The site on this target, a DUF2283 domain-containing protein from an Actinomycetota bacterium, posed a mixed chemical problem. A binder had to cover exposed leucines, pair with the backbone of a strand, and accommodate nearby serines and positively charged arginines.

Target sequence: MQLELDREAGLAYLRRSNSLVSRTVEVSPSINADIDELGELVGIEIIDFHAELPADVLVESYGLDSVELGLLRSLSS

Starting nanobody (VHH): QVQLQESGGGLVQAGGSLRLSCAASGTSSSIFFTGWYRQAPGKERELVAGILDSGRTDYADSVKSRFTISRDNAKNTVYLQMNSLKPEDTAVYYCAALLLDPVSELYWGQGTQVTVSS

Modelled complex:
């Protein structure tokens, strides 16, 4: 897992794989999920990492683990 | 390559205290995030406490007020002071870090065992 960070813009990208993005889903106004052809998560785009994190959806619908969730929560706090 | 070395684990009675250390080496980059995670047998690895380069801290609810994360920049070391330890705090504790780079992996230490006896 990698984090790509642009602190000036408040942008972050949590990357799970280097697969090509097939589609992007808006999870919340500040969070998008990138999905590959096989339906697997490529990464989570965070448009404003200071915004509230939709933790339940990220876990239930996109399979974020407790390591990733903890990291994202710390960034937004 | 970044290397993280944990130390300070051990066996302690309930109500006791331990101080964990995480020393970072092998990089010229500054560290953006340091976190202490723990994993008990059969459970997911969970964030216990985190500290950002800004000095902002975050804690899991289960350890809030009992644990304190701190950083000594001169030693490039992050500490976890664990007070009022309980048997449910028994786990392997892992240090993790992200560098202050545009792209960074999450780097892990090897872990240190903490065992709290009742």
């Amino acid at each position: 897992m990698q984090l790509e960070l642009d602190r000036e813009a408040g942008l972050a990208y949590l990357r799970r794989s280097n697969s090509l993005v097939s589609r992007t889903v808006e999870v919340s106004p500040s969070i998008n999920a990138d999905i590959d052809e096989l339906g697997e998560l490529v990464g989570i785009e965070i448009i404003d990492f200071h915004a509230e994190l939709p933790a339940d959806v990220l876990v239930e619908s996109y399979g974020l683990d407790s390591v990733e969730l903890g990291l994202l929560r710390s960034l937004s706090s | 390559q970044v290397q993280l070395q944990e130390s300070g684990g051990g066996l302690v009675q309930a109500g006791g205290s331990l101080r964990l250390s995480c020393a970072a080496s092998g990089t010229s980059s500054s560290i953006f995030f340091t976190g202490w995670y723990r994993q008990a047998p059969g459970k997911e690895r969970e964030l216990v406490a985190g500290i950002l380069d800004s000095g902002r801290t975050d804690y899991a609810d289960s350890v809030k007020s009992r644990f304190t994360i701190s950083r000594d920049n001169a030693k490039n070391t992050v500490y976890l002071q664990m007070n009022s330890l309980k048997p449910e705090d028994t786990a392997v504790y892992y240090c993790a870090a992200l560098l202050l780079d545009p792209v960074s992996e999450l780097y892990w230490g090897q872990g240190t065992q903490v065992t709290v006896s009742s």

Positions are numbered sequentially along each chain, without an antibody numbering scheme. All structures and binding effects described here came from computation, and none from laboratory measurement.

In the starting model, the binder's CDR3 ran alongside the target strand from Q2 to L5. Framework residues met the helical surface around target S66, V67 and G70, while CDR1 and CDR2 reached target R7 and the stretch from L71 to S77. Each variant was built from the incumbent, the best design up to that point, and compared with it.

## Variant 1: R56F and Y59W

The variant carrying R56F and Y59W, both in CDR2, was predicted to bind less tightly than the incumbent, which was still the starting design. R56 had hydrogen-bonded to the backbone of target S77, something phenylalanine's side chain cannot do, and F56 lay against target G70 instead. Y59 had grazed target R73, whereas W59 found no lasting contact. Framework hydrogen bonds to target S66 and V67 also disappeared. Neither change was kept.

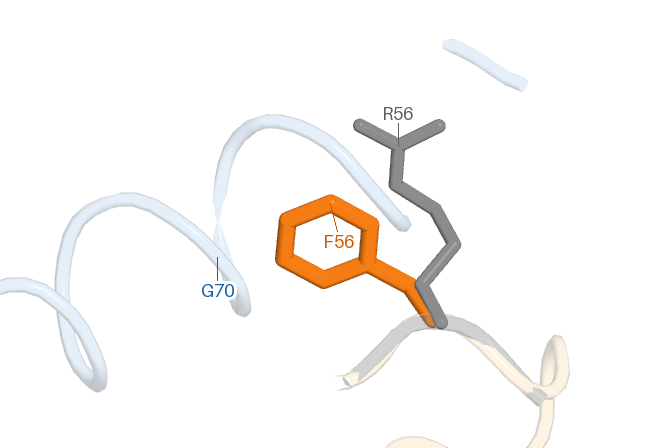
R56F beside target G70, with the old binder laid onto the new pose; close-ups show old side chains in gray, new ones in orange and target residues in blue. These views use one predicted model apiece and draw its polar contacts as dashes; only those that persist from model to model count as bonds in the text.

## Variant 2: F33W and L100D

F33W in CDR1, together with L100D in CDR3, performed better than the incumbent in the prediction. Tryptophan retained phenylalanine's contacts with target L71 and S74, extended to L75, and hydrogen-bonded to S74, as its ring NH allows. At binder position 100, a nonpolar contact with target R7 became a salt bridge. Binder R56 and E105 also gained hydrogen bonds, to the target's L75 backbone and Q2 respectively. Both changes were carried forward, although this comparison could not divide the credit.

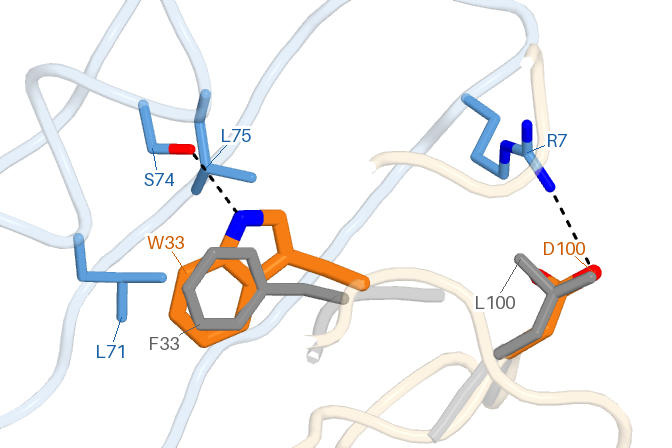
F33W and L100D with target R7, L71, S74 and L75.

## Variant 3: D101L

With D101L in CDR3, engagement with the target was expected to be preserved. The aspartate had only brushed target L5, and leucine made no persistent contact, so this side chain apparently contributed little. The incumbent stayed.

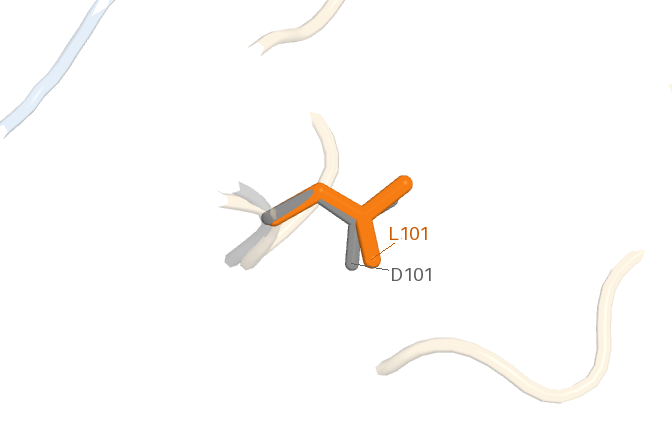
D101L, with no target residue close enough to be drawn.

## Variant 4: D101E

The computed affinity of the D101E variant roughly equalled the incumbent's. Glutamate kept the charge and added reach, yet found no stable partner in place of the faint contact with target L5. A new hydrogen bond between binder D58 and target S77 brought no evident benefit, and the change was not adopted.

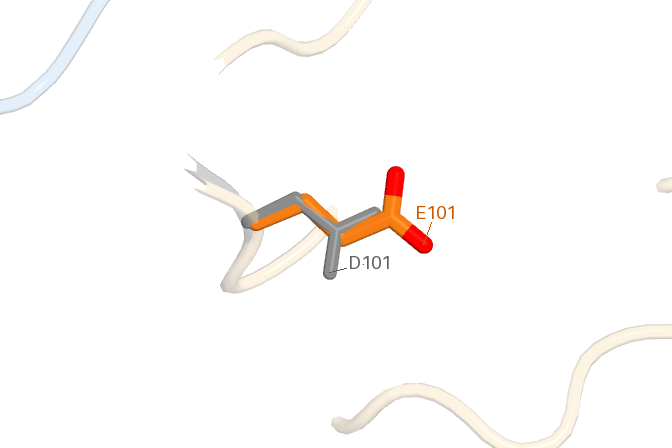
D101E, with no target residue near enough to appear.

## Variant 5: D100S

The D100S variant was predicted to bind about as tightly as the incumbent. Serine gave up the salt bridge to target R7 and put nothing in its place. The bridge therefore seemed dispensable, perhaps because exposed charges pay for pairing by shedding water. By inference, F33W was the likelier source of the earlier gain. D100 remained.

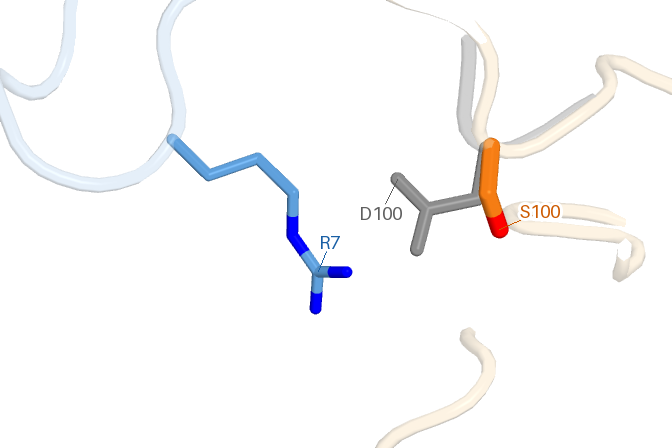
D100S and target R7.

## Variant 6: D101L and P102T

In the model, D101L with P102T performed on par with the incumbent. L101 skimmed target L5 much as aspartate had, and T102 kept proline's backbone hydrogen bond to that residue. A bond between main chains can survive side-chain replacement if the loop holds its shape. Neither change was retained.

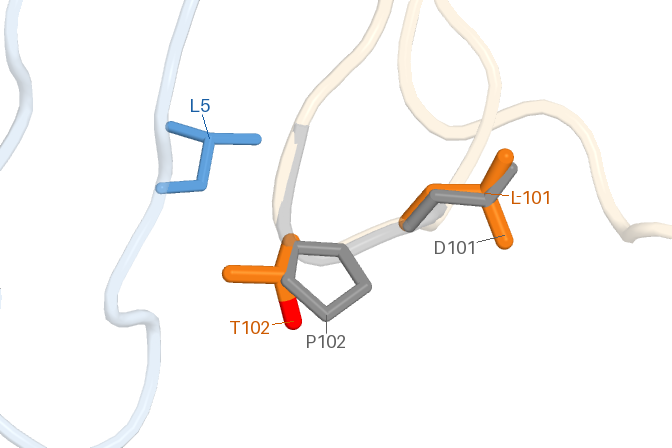
P102T and D101L beside target L5.

## Variant 7: F32Y and S104G

Taking on F32Y in CDR1 and S104G in CDR3 was expected to leave engagement about the same. Tyrosine covered target L5, R7 and L75 as phenylalanine had, and glycine maintained the backbone bond to target L3. Contact with target L71 passed from binder L98 to L106, and binder E105 lost its hydrogen bond to target Q2. The incumbent stood.

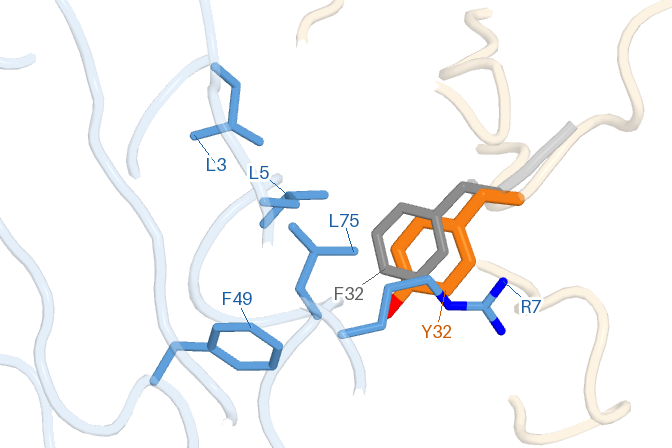
F32Y among target L3, L5, R7, F49 and L75.

## Variant 8: W33Y

The predicted affinity with W33Y trailed the incumbent's. Tyrosine still touched target L71 and hydrogen-bonded to S74, but no longer reached L75. Hydrogen bonds from binder Y37 and R56 to the target backbone were lost too. Since the S74 bond survived, tryptophan's advantage probably lay in its broader ring system, and W33 was kept.

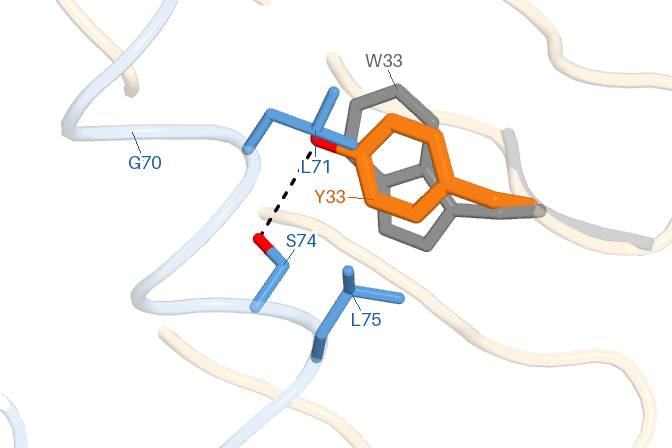
W33Y with target G70, L71, S74 and L75.

## Variant 9: S104R and L106F

The variant combining S104R and L106F in CDR3 was predicted to bind far less tightly than the incumbent. R104 kept the backbone bond to target L3 and touched L5, but brought a positive charge close to target R7. F106 spread from target M1 onto V67 and L71. Meanwhile binder W33 lost target L75, P102 lost its backbone bond to target L5, and V103 left target Q2. Repulsion and crowding were both plausible causes, and both changes were discarded.

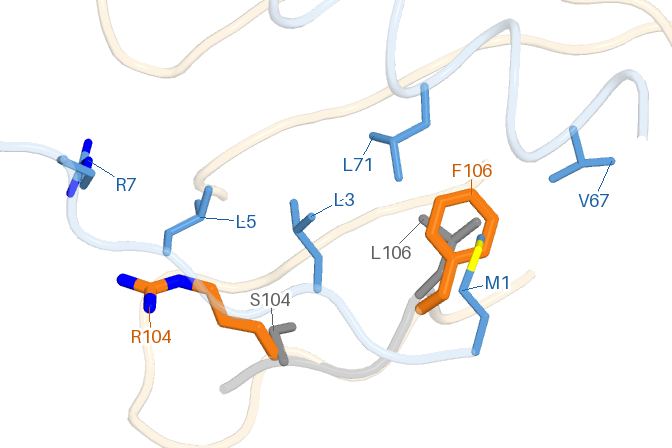
S104R and L106F with target M1, L3, L5, R7, V67 and L71.

## Variant 10: L98K

L98K, in CDR3, performed worse than the incumbent in the calculation. Leucine had rested against target L3 and L71, whereas lysine left both for L5. Binder W33 lost target L75, and binder V103 and E105 lost interactions with target Q2. Placing a charge among leucines, with no partner to offset it, was the likely cost. L98 stayed.

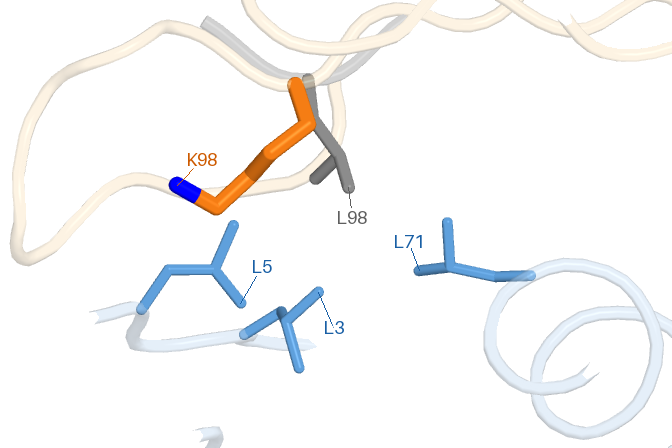
L98K among target L3, L5 and L71.

## Variant 11: F32V and D53E

With F32V and the CDR2 change D53E, engagement was predicted to hold steady. Valine retained target R7 but fell short of L5 and L75, while E53 preserved the salt bridge to R7. Binder L98 gained target L75 and binder L106 gained target L71, which may have compensated for the missing ring. The pair was not carried forward.

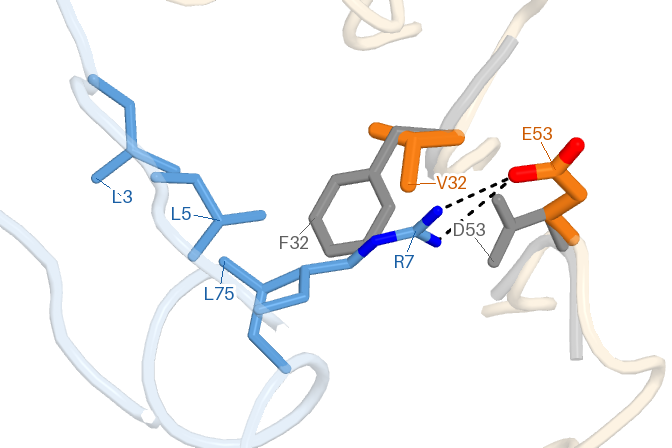
F32V and D53E with target L3, L5, R7 and L75.

## Variant 12: L52I and S104G

The modelled affinity with L52I in CDR2 and S104G about matched the incumbent's. L52 had been marginally in contact with target L75, so isoleucine gave up little by losing it. Glycine again held the backbone bond to target L3, target L71 again traded binder L98 for L106, and binder E105 left target Q2. The incumbent was unchanged.

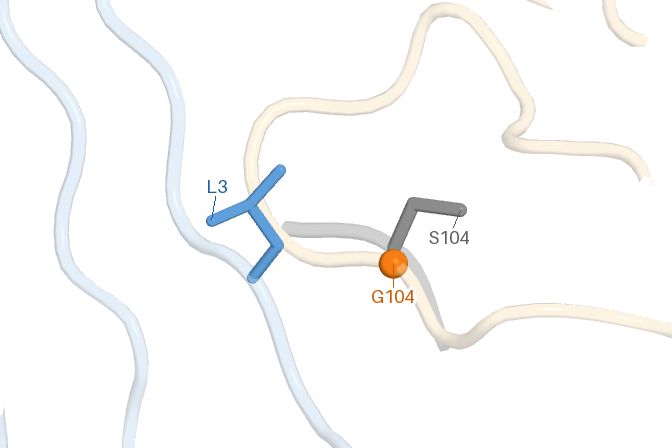
S104G beside target L3.

## Variant 13: D58Y

The D58Y variant, altered in CDR2, was predicted to bind more tightly than the incumbent. Aspartate had formed a salt bridge with target R73 in the starting model, but in the incumbent it merely leaned on S74. Tyrosine spanned target R73, S74 and S77, and binder F32 gained target L3. A broad ring can lie along arginine and small polar residues, which probably suited this surface better than a short acid. This variant became the incumbent.

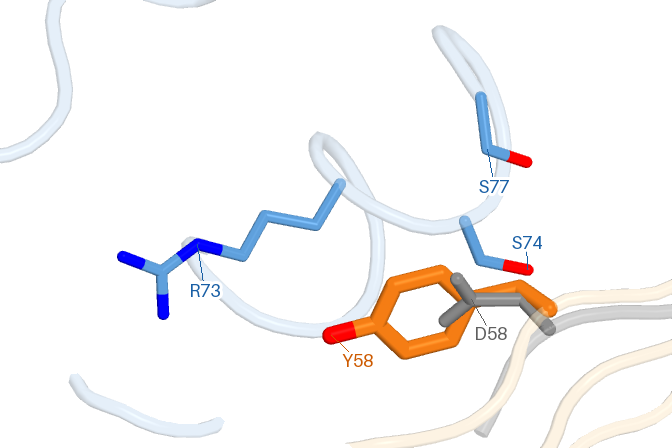
D58Y against target R73, S74 and S77.

## Variant 14: F32Y and L98I

Against the target, F32Y with L98I was computed to outperform the incumbent. Y32 touched the same target residues as F32, namely L3, L5, R7 and L75, while I98 kept target L3 and released L71. These contacts did not explain the gain, and neither change was tested alone. Both were carried forward.

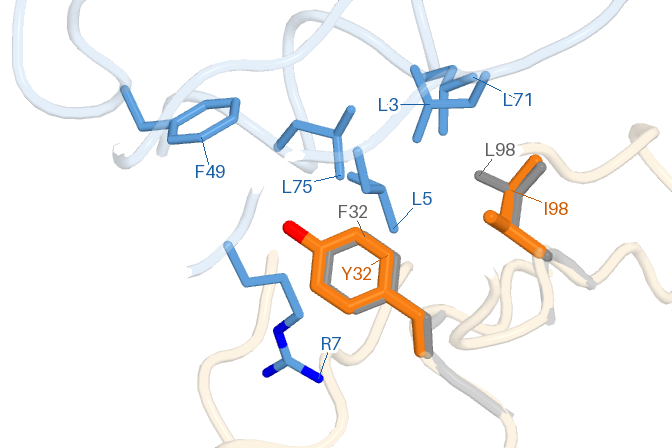
F32Y and L98I with target L3, L5, R7, F49, L71 and L75.

## Variant 15: V103I and L106Y

Adding V103I and L106Y in CDR3 was expected to impair engagement. I103 kept valine's contacts with target Q2 and E4. Y106 reached target V67 and L71 and still touched M1, but lacked leucine's backbone bond to M1. Binder W33 lost target L75, as it had in the variant containing F106, suggesting that a ring at 106 disturbed the neighboring packing, although neither ring was tested alone. The pair was dropped.

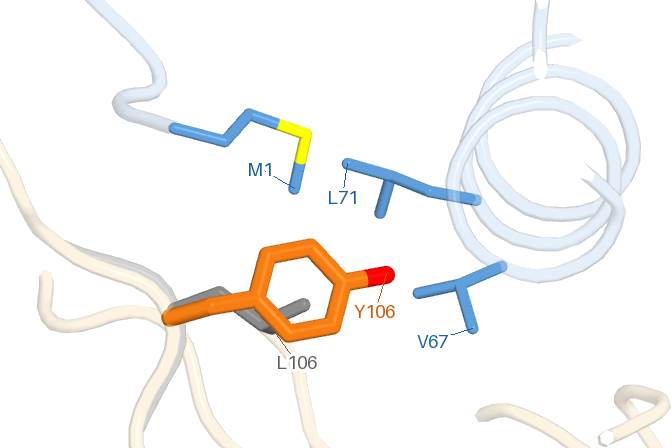
L106Y with target M1, V67 and L71.

## Variant 16: Y32D

The affinity predicted for Y32D fell far below the incumbent's. Tyrosine had covered target L3, L5, R7 and L75, whereas aspartate only grazed L5 and R7. Binder D100 lost its salt bridge to target R7, and binder P102 its backbone bond to target L5. Because valine had been tolerated here in an earlier pair, charge beside the leucines probably mattered beyond the loss of size. Y32 was retained.

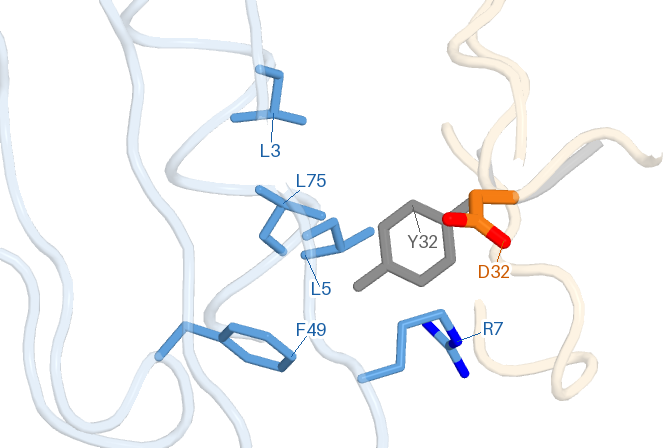
Y32D among target L3, L5, R7, F49 and L75.

## Variant 17: E105D

The E105D variant, altered in CDR3, was modelled as binding about as tightly as the incumbent. The shorter acid still hydrogen-bonded to target Q2 and gave up only its packing against that residue, apparently a minor contribution. E105 stayed.

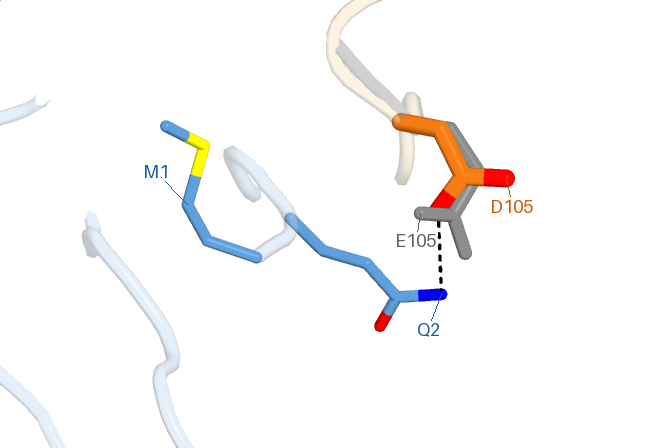
E105D with target M1 and Q2.

## Variant 18: Y32L and Y58D

Y32L with Y58D was predicted to perform worse than the incumbent. L32 held target L5 and R7 but lost L3 and L75. D58 hydrogen-bonded to target S74 but left R73 and S77 uncovered, and binder I98 picked up target L71. Undoing the favorable D58Y change could have accounted for the decline, so the effect of L32 remained uncertain. Neither change was kept.

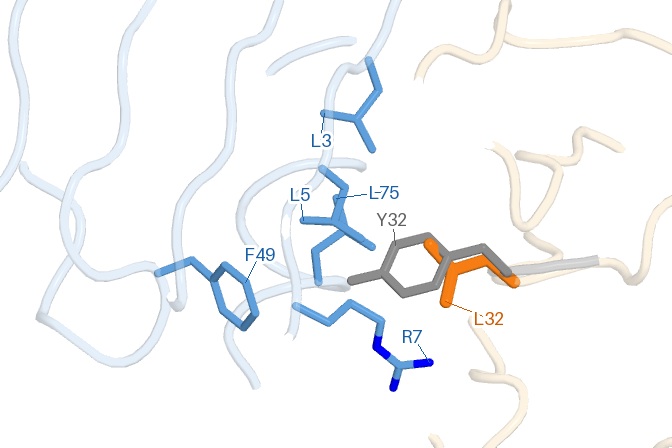
Y32L among target L3, L5, R7, F49 and L75.

## Variant 19: D101L

When the current incumbent took on D101L, engagement was again expected to be preserved. Leucine and aspartate each made only glancing contact with target L5, consistent with a position at the edge of the interface. D101 remained.

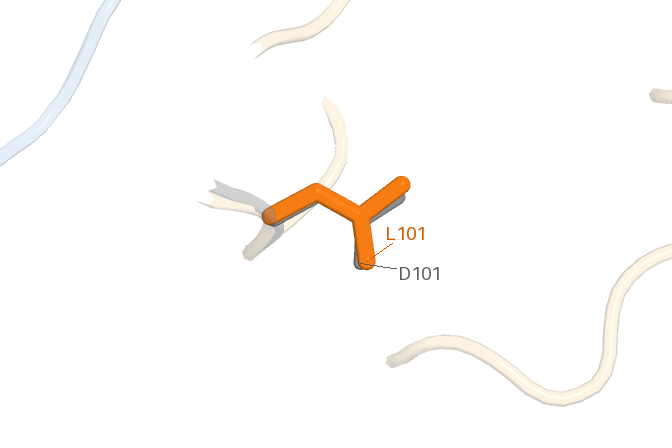
D101L, with no target residue within drawing range.

## What the predictions favored

The best design was variant 14, which carried F32Y, F33W, D58Y, L98I and L100D. It was predicted to bind far better than the starting nanobody, and its interface was modelled with confidence.

Final sequence: QVQLQESGGGLVQAGGSLRLSCAASGTSSSIYWTGWYRQAPGKERELVAGILDSGRTYYADSVKSRFTISRDNAKNTVYLQMNSLKPEDTAVYYCAAILDDPVSELYWGQGTQVTVSS

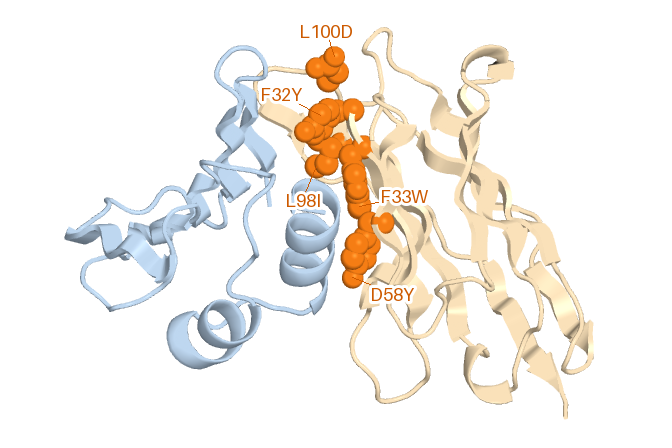
The whole final complex, with the target in pale blue, the binder in pale orange and side chains that differ from the start as orange spheres.

The predictions favored broad, uncharged side chains over the target's leucines and adjoining helical surface. Binder position 33 did best with tryptophan, which covered target L71 and L75 while hydrogen-bonding to S74. Position 58 preferred tyrosine across target R73, S74 and S77. Position 32 suited an aromatic ring over target L3, L5, R7 and L75, though valine was tolerated alongside D53E, and position 98 suited leucine or isoleucine against target L3.

Around this core, binder positions 102, 104 and 106 paired with the target backbone, R56 bonded to the backbone of target L75 and S77, and the unaltered framework held target S66 and V67. An acid at binder position 53 paired with target R7, while the charges at 100 and 101 appeared optional.

The clearest things to avoid were charges beside the leucines, namely aspartate at binder position 32 and lysine at 98. Arginine at 104, aromatic rings at 106 and the loss of R56 were also suspect, although each was tested only alongside another change.